Target, an ESAT-6-like protein from Bacillota: MALAYEMNTDMAFDTDALRQFGSKYGNIATDLRSMSEKLETCLKELKDNGWTTPAGTAFYKMVNTNWRDNIEKYADLLDTLREILQEAASQYDSLVENNIERTQI

Starting design, an 81-residue minibinder: DKRLIKRAKSTLEDIEEDKKQVKEFEEELREEAKENEEAGDEKRAENDKVGIALAKDMLAALDRAENAVKEVLEMLEKAEQ

Co-folded model of the target and the binder:
């Protein structure tokens, strides 16, 4: 078991982990935006079909006030984090590529 | 990055406040659904139940976002070492 194997394994694991976290956060951002769109559509249909209960009216008002802006804020942060992690992984890949295997005679 | 750490912490506070508000609306919808069922108003009770399901979807999405931001905050704080 050579030290070079351990170093290579650590580098590969780090970049795979970075990309996996980045992909996860991007998926969550997409899910947040999709859920927000579905929520607005569903609530509009309920209101158009006579949902006039006091609790339902209050819930509809909350969603139409600040909800979309809040969800976009959260999704934007997650997309920013994905981009940062993917850039970090690419920089590590470039470092590994530039540090070609050292073969000594 | 100190600015990104501050943004992540602020976002966690905002998510927690949103979750609290959504949970309060879910509780109100549950009570209203029960009242409508007891009154025999099945249409209004069913509409309240759809609202409850939407509130649960909102909370699940917020939980996933909160957990992700907590994970990143931990990574960012370790990088400052």
């Amino acid at each position: 078991m050579a030290l070079a194997y351990e170093m290579n394994t650590d580098m590969a694991f780090d970049t795979d982990a970075l990309r996996q976290f980045g992909s996860k956060y991007g998926n969550i951002a997409t899910d947040l935006r999709s859920m927000s769109e579905k929520l607005e559509t569903c609530l509009k249909e309920l209101k158009d079909n006579g949902w006039t209960t006091p609790a339902g009216t209050a819930f509809y008002k909350m969603v139409n006030t600040n909800w979309r802006d809040n969800i976009e804020k959260y999704a934007d942060l997650l997309d920013t984090l994905r981009e940062i992690l993917q850039e970090a992984a690419s920089q590590y890949d470039s470092l590994v590529e530039n540090n070609i295997e050292r073969t000594q005679i | 990055d100190k600015r990104l750490i501050k943004r992540a912490k602020s976002t966690l506070e905002d998510i927690e406040e949103d979750k609290k508000q959504v949970k309060e609306f879910e509780e109100e919808l549950r009570e209203e659904a029960k009242e409508n069922e007891e009154a025999g108003d099945e249409k209004r009770a069913e509409n309240d139940k759809v609202g409850i399901a939407l509130a649960k979807d909102m909370l699940a999405a917020l939980d996933r976002a909160e957990n992700a931001v907590k994970e990143v905050l931990e990574m960012l704080e370790k990088a400052e070492q």

The binder's two helices lay along a largely helical, hydrophobic face of the target. The site ran from target F21, Y25 and L81 at one end, past Y74 and F59, to a loop carrying W51 and T53. All structures and binding effects described here were computed rather than measured.

## Round 1: E28D, L29V, A61Q

Together, E28D, L29V and A61Q were predicted to leave binding about the same, and the starting design remained the parent. In helix 1, valine at 29 kept target W51 but no longer packed against A55 or F59, while position 28 still only grazed A55. In helix 2, Q61 reached target M35, possibly offsetting the losses.

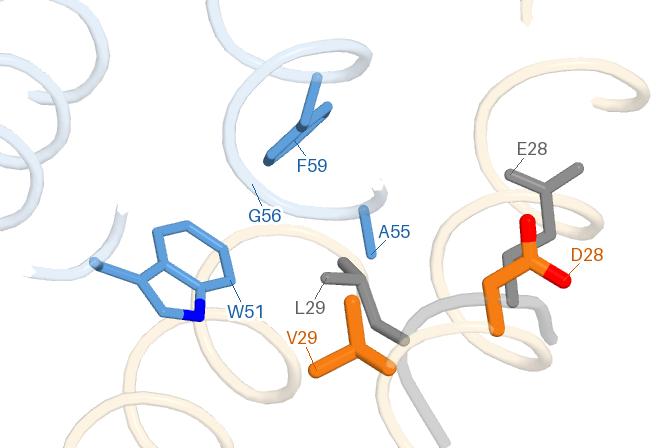
L29V and E28D near target W51, A55 and F59, with old side chains gray, new ones orange and target residues blue. These views use one predicted model apiece and draw its polar contacts as dashes; the description keeps to bonds found in a majority of the models.

## Round 2: D48H

D48H made little difference to predicted binding and was not kept. The helix 2 aspartate had hydrogen-bonded to W51 and T53 in the target loop. Histidine kept the W51 bond and laid its ring against both residues, apparently an even trade.

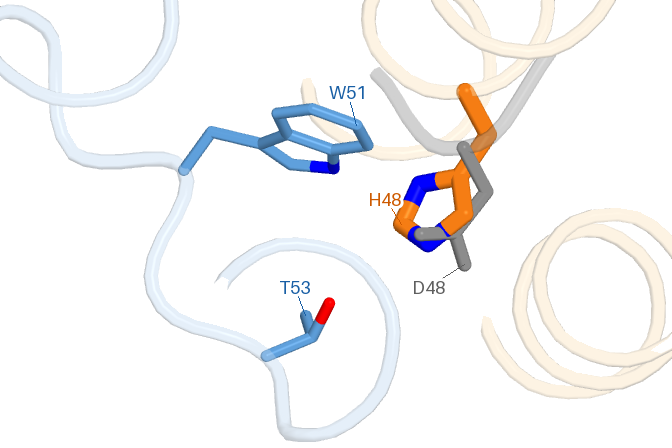
D48H beside target W51 and T53.

## Round 3: V72L

V72L was predicted to diminish binding and was dropped. Valine, late in helix 2, had rested against target Y25 and L81. Leucine touched L77 and L81 instead, and binder L4 lost its contact with L81. Leaving the Y25 ring may have been the cost.

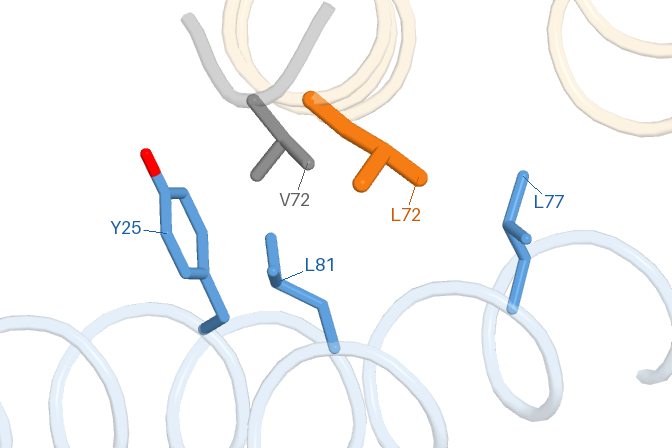
V72L among target Y25, L77 and L81.

## Round 4: L4N, L29N, R64T

A design with L4N, L29N and R64T was predicted to bind more weakly, so the parent stood. The polar asparagines gave up leucine packing, against target L81 at position 4 and target W51, A55 and F59 at position 29. T64 kept target I28 but lost the salt bridge to D31. These losses could not be weighed separately.

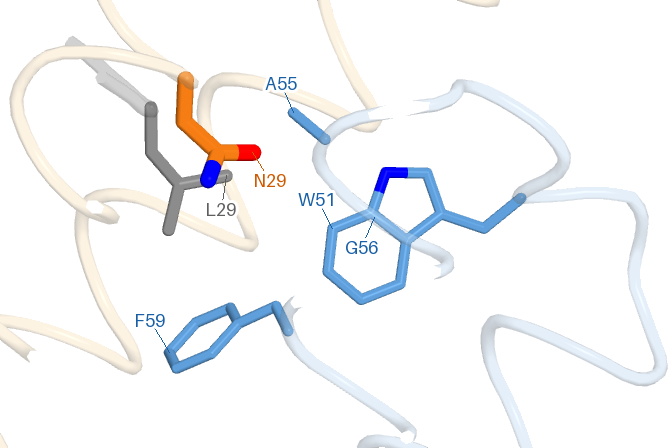
L29N near target W51, A55 and F59.

## Round 5: L29A

With L29A, predicted binding was essentially unchanged, and the parent was retained. Alanine only brushed target A55, but binder F25 shifted onto target W51 and A55, and binder V22 took over its contact with target M62. Neighbors appeared able to cover for the missing leucine.

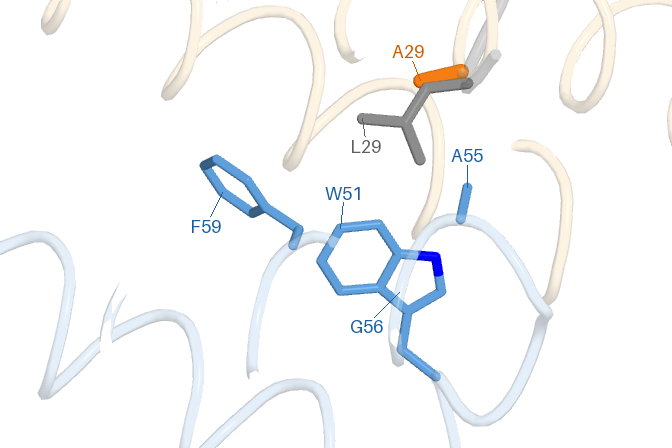
L29A facing target W51, A55 and F59.

## Round 6: E71W

The E71W variant was predicted to bind worse and was set aside. This helix 2 glutamate had packed against target F21, formed a salt bridge with K24 and hydrogen-bonded to Y25. Tryptophan preserved only the F21 contact, suggesting that the polar pairings were worth more than added bulk.

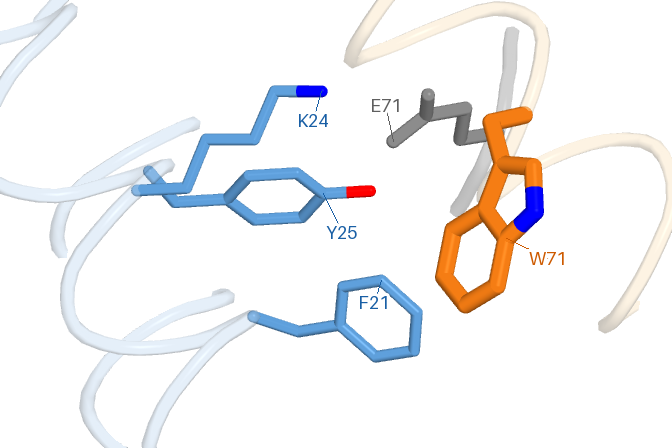
E71W beside target F21, K24 and Y25.

## Round 7: V72R

V72R was predicted to boost binding, and this design became the parent. Arginine retained valine's packing against target Y25 and L81, extended to L85 and added a hydrogen bond to Y25. Its hydrocarbon stem and polar tip can serve a surface offering both leucines and a tyrosine hydroxyl.

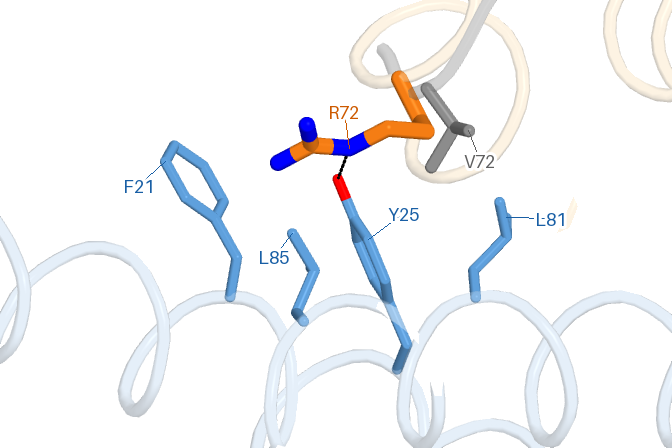
V72R among target Y25, L81 and L85.

## Round 8: I15V, E46R, D48H

Combining I15V, E46R and D48H left predicted binding about level, and none was carried forward. Position 15 in helix 1 kept its contacts with target Y74, and position 46 in helix 2 had no steady partner before or after. H48 added packing on target W51 and T53 and a hydrogen bond to T53, while binder E32 stopped packing there.

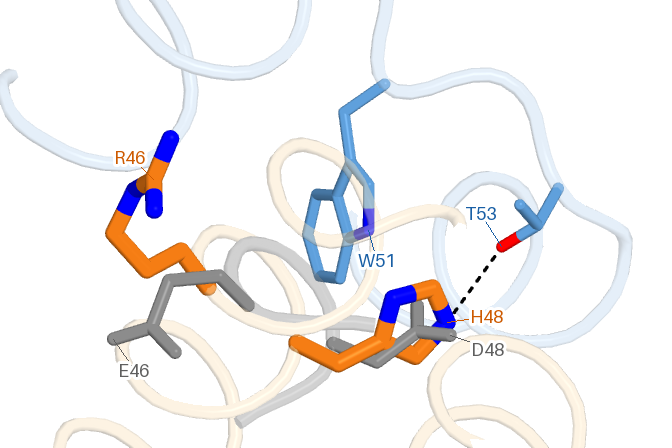
D48H and E46R, shown with target W51 and T53.

## Round 9: R72T

R72T was predicted to bind more weakly, so arginine stayed. Threonine still hydrogen-bonded to target Y25 and touched L81, but no longer packed against Y25 or L85. As with leucine, the weaker prediction coincided with lost packing on the tyrosine.

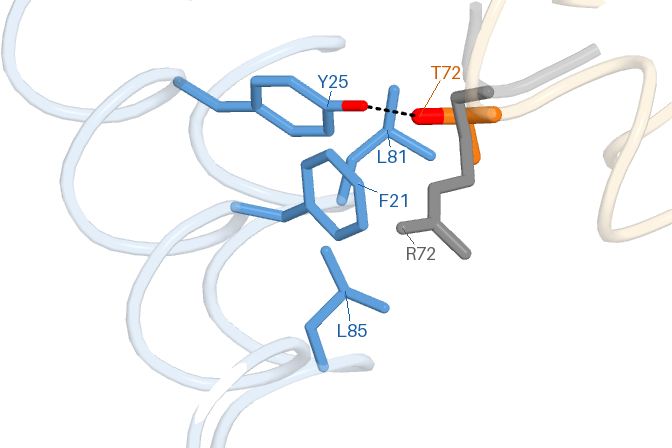
R72T among target Y25, L81 and L85.

## Round 10: D14L

D14L had no clear effect on predicted binding and was not adopted. The helix 1 leucine gave up the salt bridge to target K73 but preserved the packing and backbone hydrogen bond with Y74. The charge pair therefore seemed dispensable.

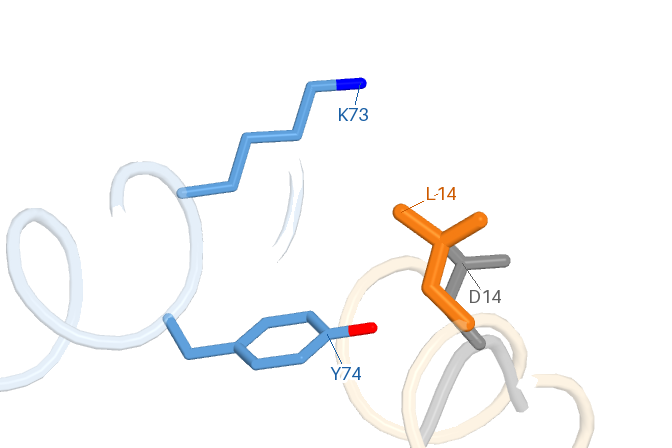
D14L beside target K73 and Y74.

## Round 11: R72A

R72A was predicted to bind about as well as the parent, which stayed in place. Alanine lost target L85 but packed against Y25 and L81, with a backbone hydrogen bond to Y25. Binder E71 and M75 also settled against that tyrosine. Close engagement of Y25 thus seemed to matter more than arginine's length or charge.

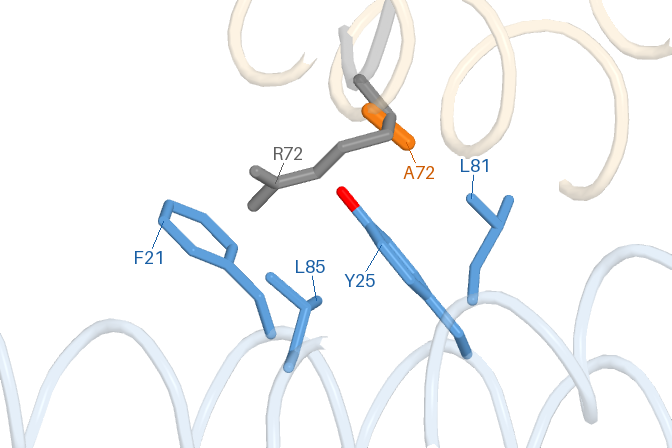
R72A among target Y25, L81 and L85.

## Round 12: N47I

Predicted binding held steady with N47I, and the substitution was not kept. Isoleucine in helix 2 stayed on target W51 and exchanged L46 for T53. Binder A55 gained a contact with target F59, but binder L29 and D48 both lost contacts with W51, so the changes may have cancelled.

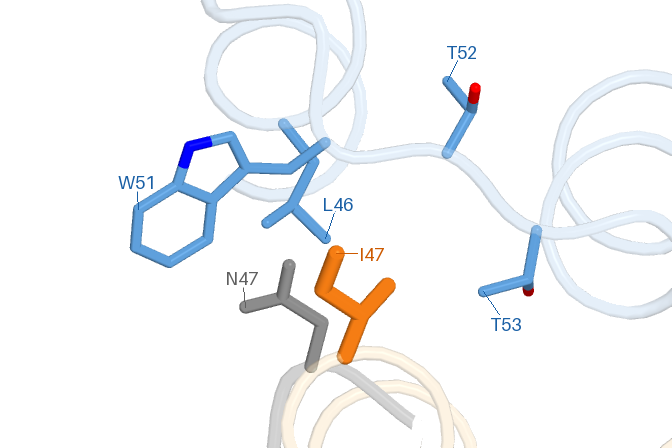
N47I near target L46, W51 and T53.

## Round 13: I15V

On its own, I15V was predicted to leave binding much as it was, and isoleucine remained. Valine made the same packing and backbone hydrogen bond with target Y74, so the extra methyl group apparently added little.

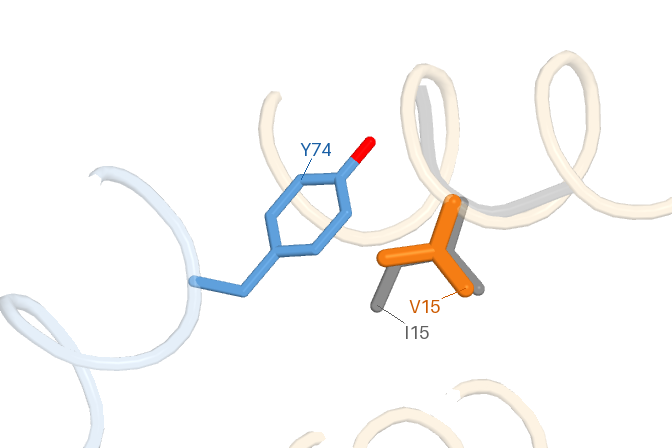
I15V beside target Y74.

## Round 14: D18E, A68M, V69R

The combination of D18E, A68M and V69R was predicted to bind far worse and was discarded. In the parent, D18 in helix 1 had hydrogen-bonded to target N70 and Y74, while A68 and V69 in helix 2 sat against target Y25 and L77. The variant could not be placed reliably on the target, leaving its contacts unknown. Crowding or a buried charge was plausible, but no single substitution could be blamed.

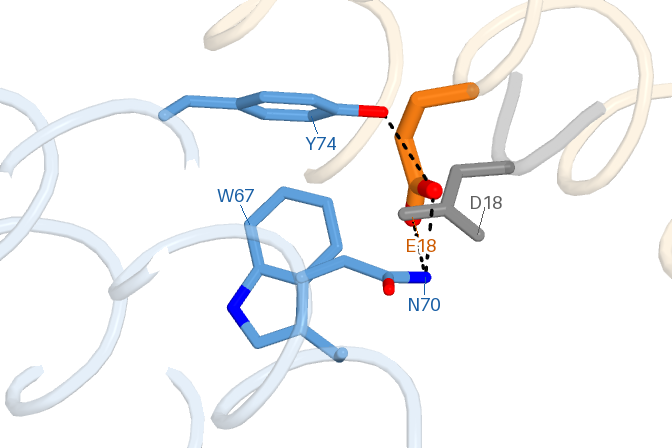
D18E near target W67, N70 and Y74.

## Round 15: T11I, E28D, A65V

With T11I, E28D and A65V, the design was predicted to bind more tightly and became the new parent. I11 in helix 1 kept target Y74 and L77 and added K73. V65 in helix 2 kept target L32 and reached L78, while D28 still only grazed target A55. Binder L54 and A55 also gained packing on target F59. Fuller hydrophobic contact was a likely reason, though no substitution was tested alone.

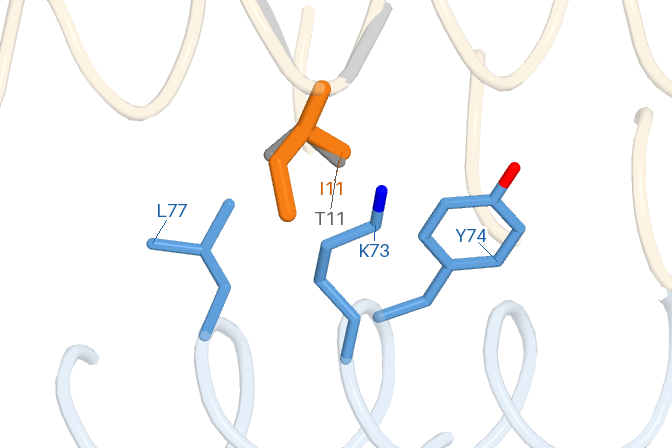
T11I against target K73, Y74 and L77.

## Round 16: V69E

V69E was predicted to diminish binding sharply and was rejected. Valine had packed against target L77, which glutamate scarcely touched. Binder L4, R7 and I11 also lost packing on target L81, L77 and K73, respectively. A charge beside these leucines probably unsettled both helices, which would also fit the result of the combination containing V69R.

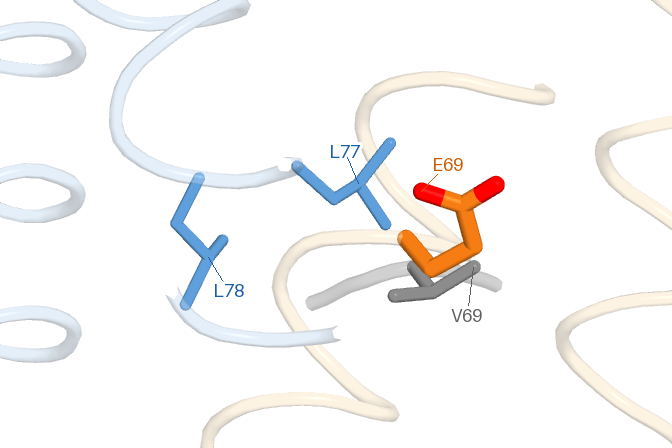
V69E near target L77 and L78.

## Round 17: E46R

E46R alone was predicted to be roughly neutral for binding, and the parent was unchanged. Neither side chain made steady contact with the target, which likely explains why reversing the charge mattered so little.

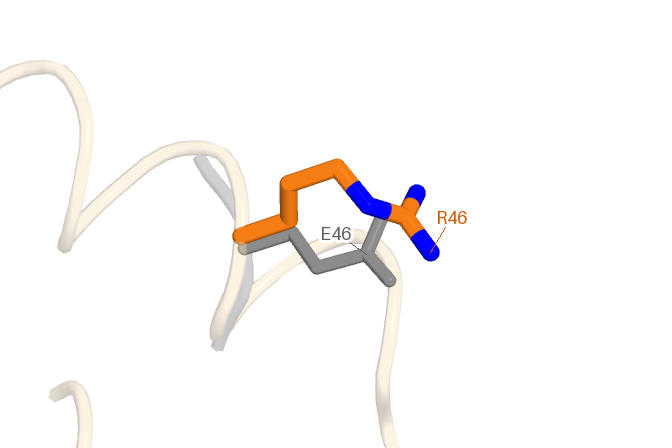
E46R, with no target residue close enough to be drawn.

## Round 18: L4I, D14L, E46R

L4I, D14L and E46R together produced no clear shift in predicted binding and were not kept. I4 touched target L77 as well as L81. L14 exchanged the salt bridge with target K73 for packing on N70, and R46 again had no steady partner. Binder L54 lost target L39, so small gains and losses may have balanced.

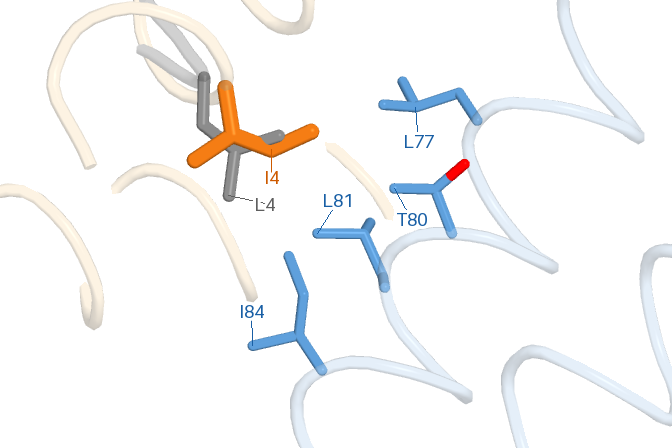
L4I near target L77, T80, L81 and I84.

## The final design

The best design came from round 15. It carried T11I, E28D, A65V and V72R, had a confidently modelled interface and was predicted to bind better than the start.

Final sequence: DKRLIKRAKSILEDIEEDKKQVKEFEEDLREEAKENEEAGDEKRAENDKVGIALAKDMLAALDRVENAVKERLEMLEKAEQ

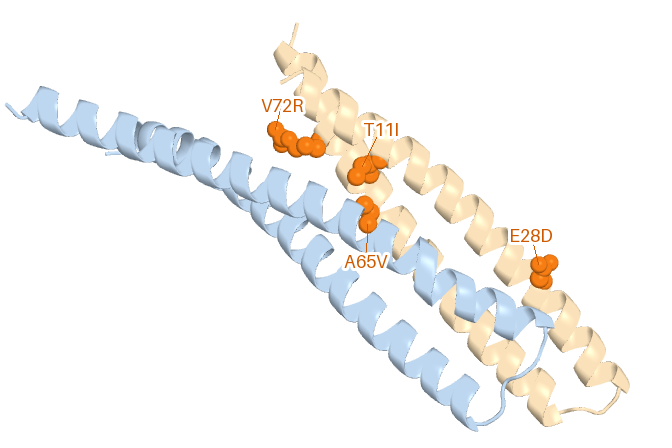
The final complex, with the target pale blue, the binder pale orange and side chains that differ from the start as orange spheres.

## What the target wants

The predictions favor hydrophobic side chains along the target's central face: binder V69 against target L77 and, as part of a combination, I11 and V65 against target Y74, L77, L32 and L78. Binder F25, L54, M58 and L62 covered the surface around target L39, F59 and W67, but were never substituted.

Around target Y25, the predictions favor glutamate at binder 71, paired with target K24 and Y25, and a residue at binder 72 that stays packed against the tyrosine. Arginine and alanine did comparably well there. Binder positions 14, 15, 29, 46, 47 and 48 tolerated the single substitutions tried.

The predictions argue against charge at binder 69, especially glutamate, against tryptophan at 71, and against leucine or threonine at 72. They also disfavor combining polar residues at 4 and 29 with loss of R64, or enlarging 18, 68 and 69 together.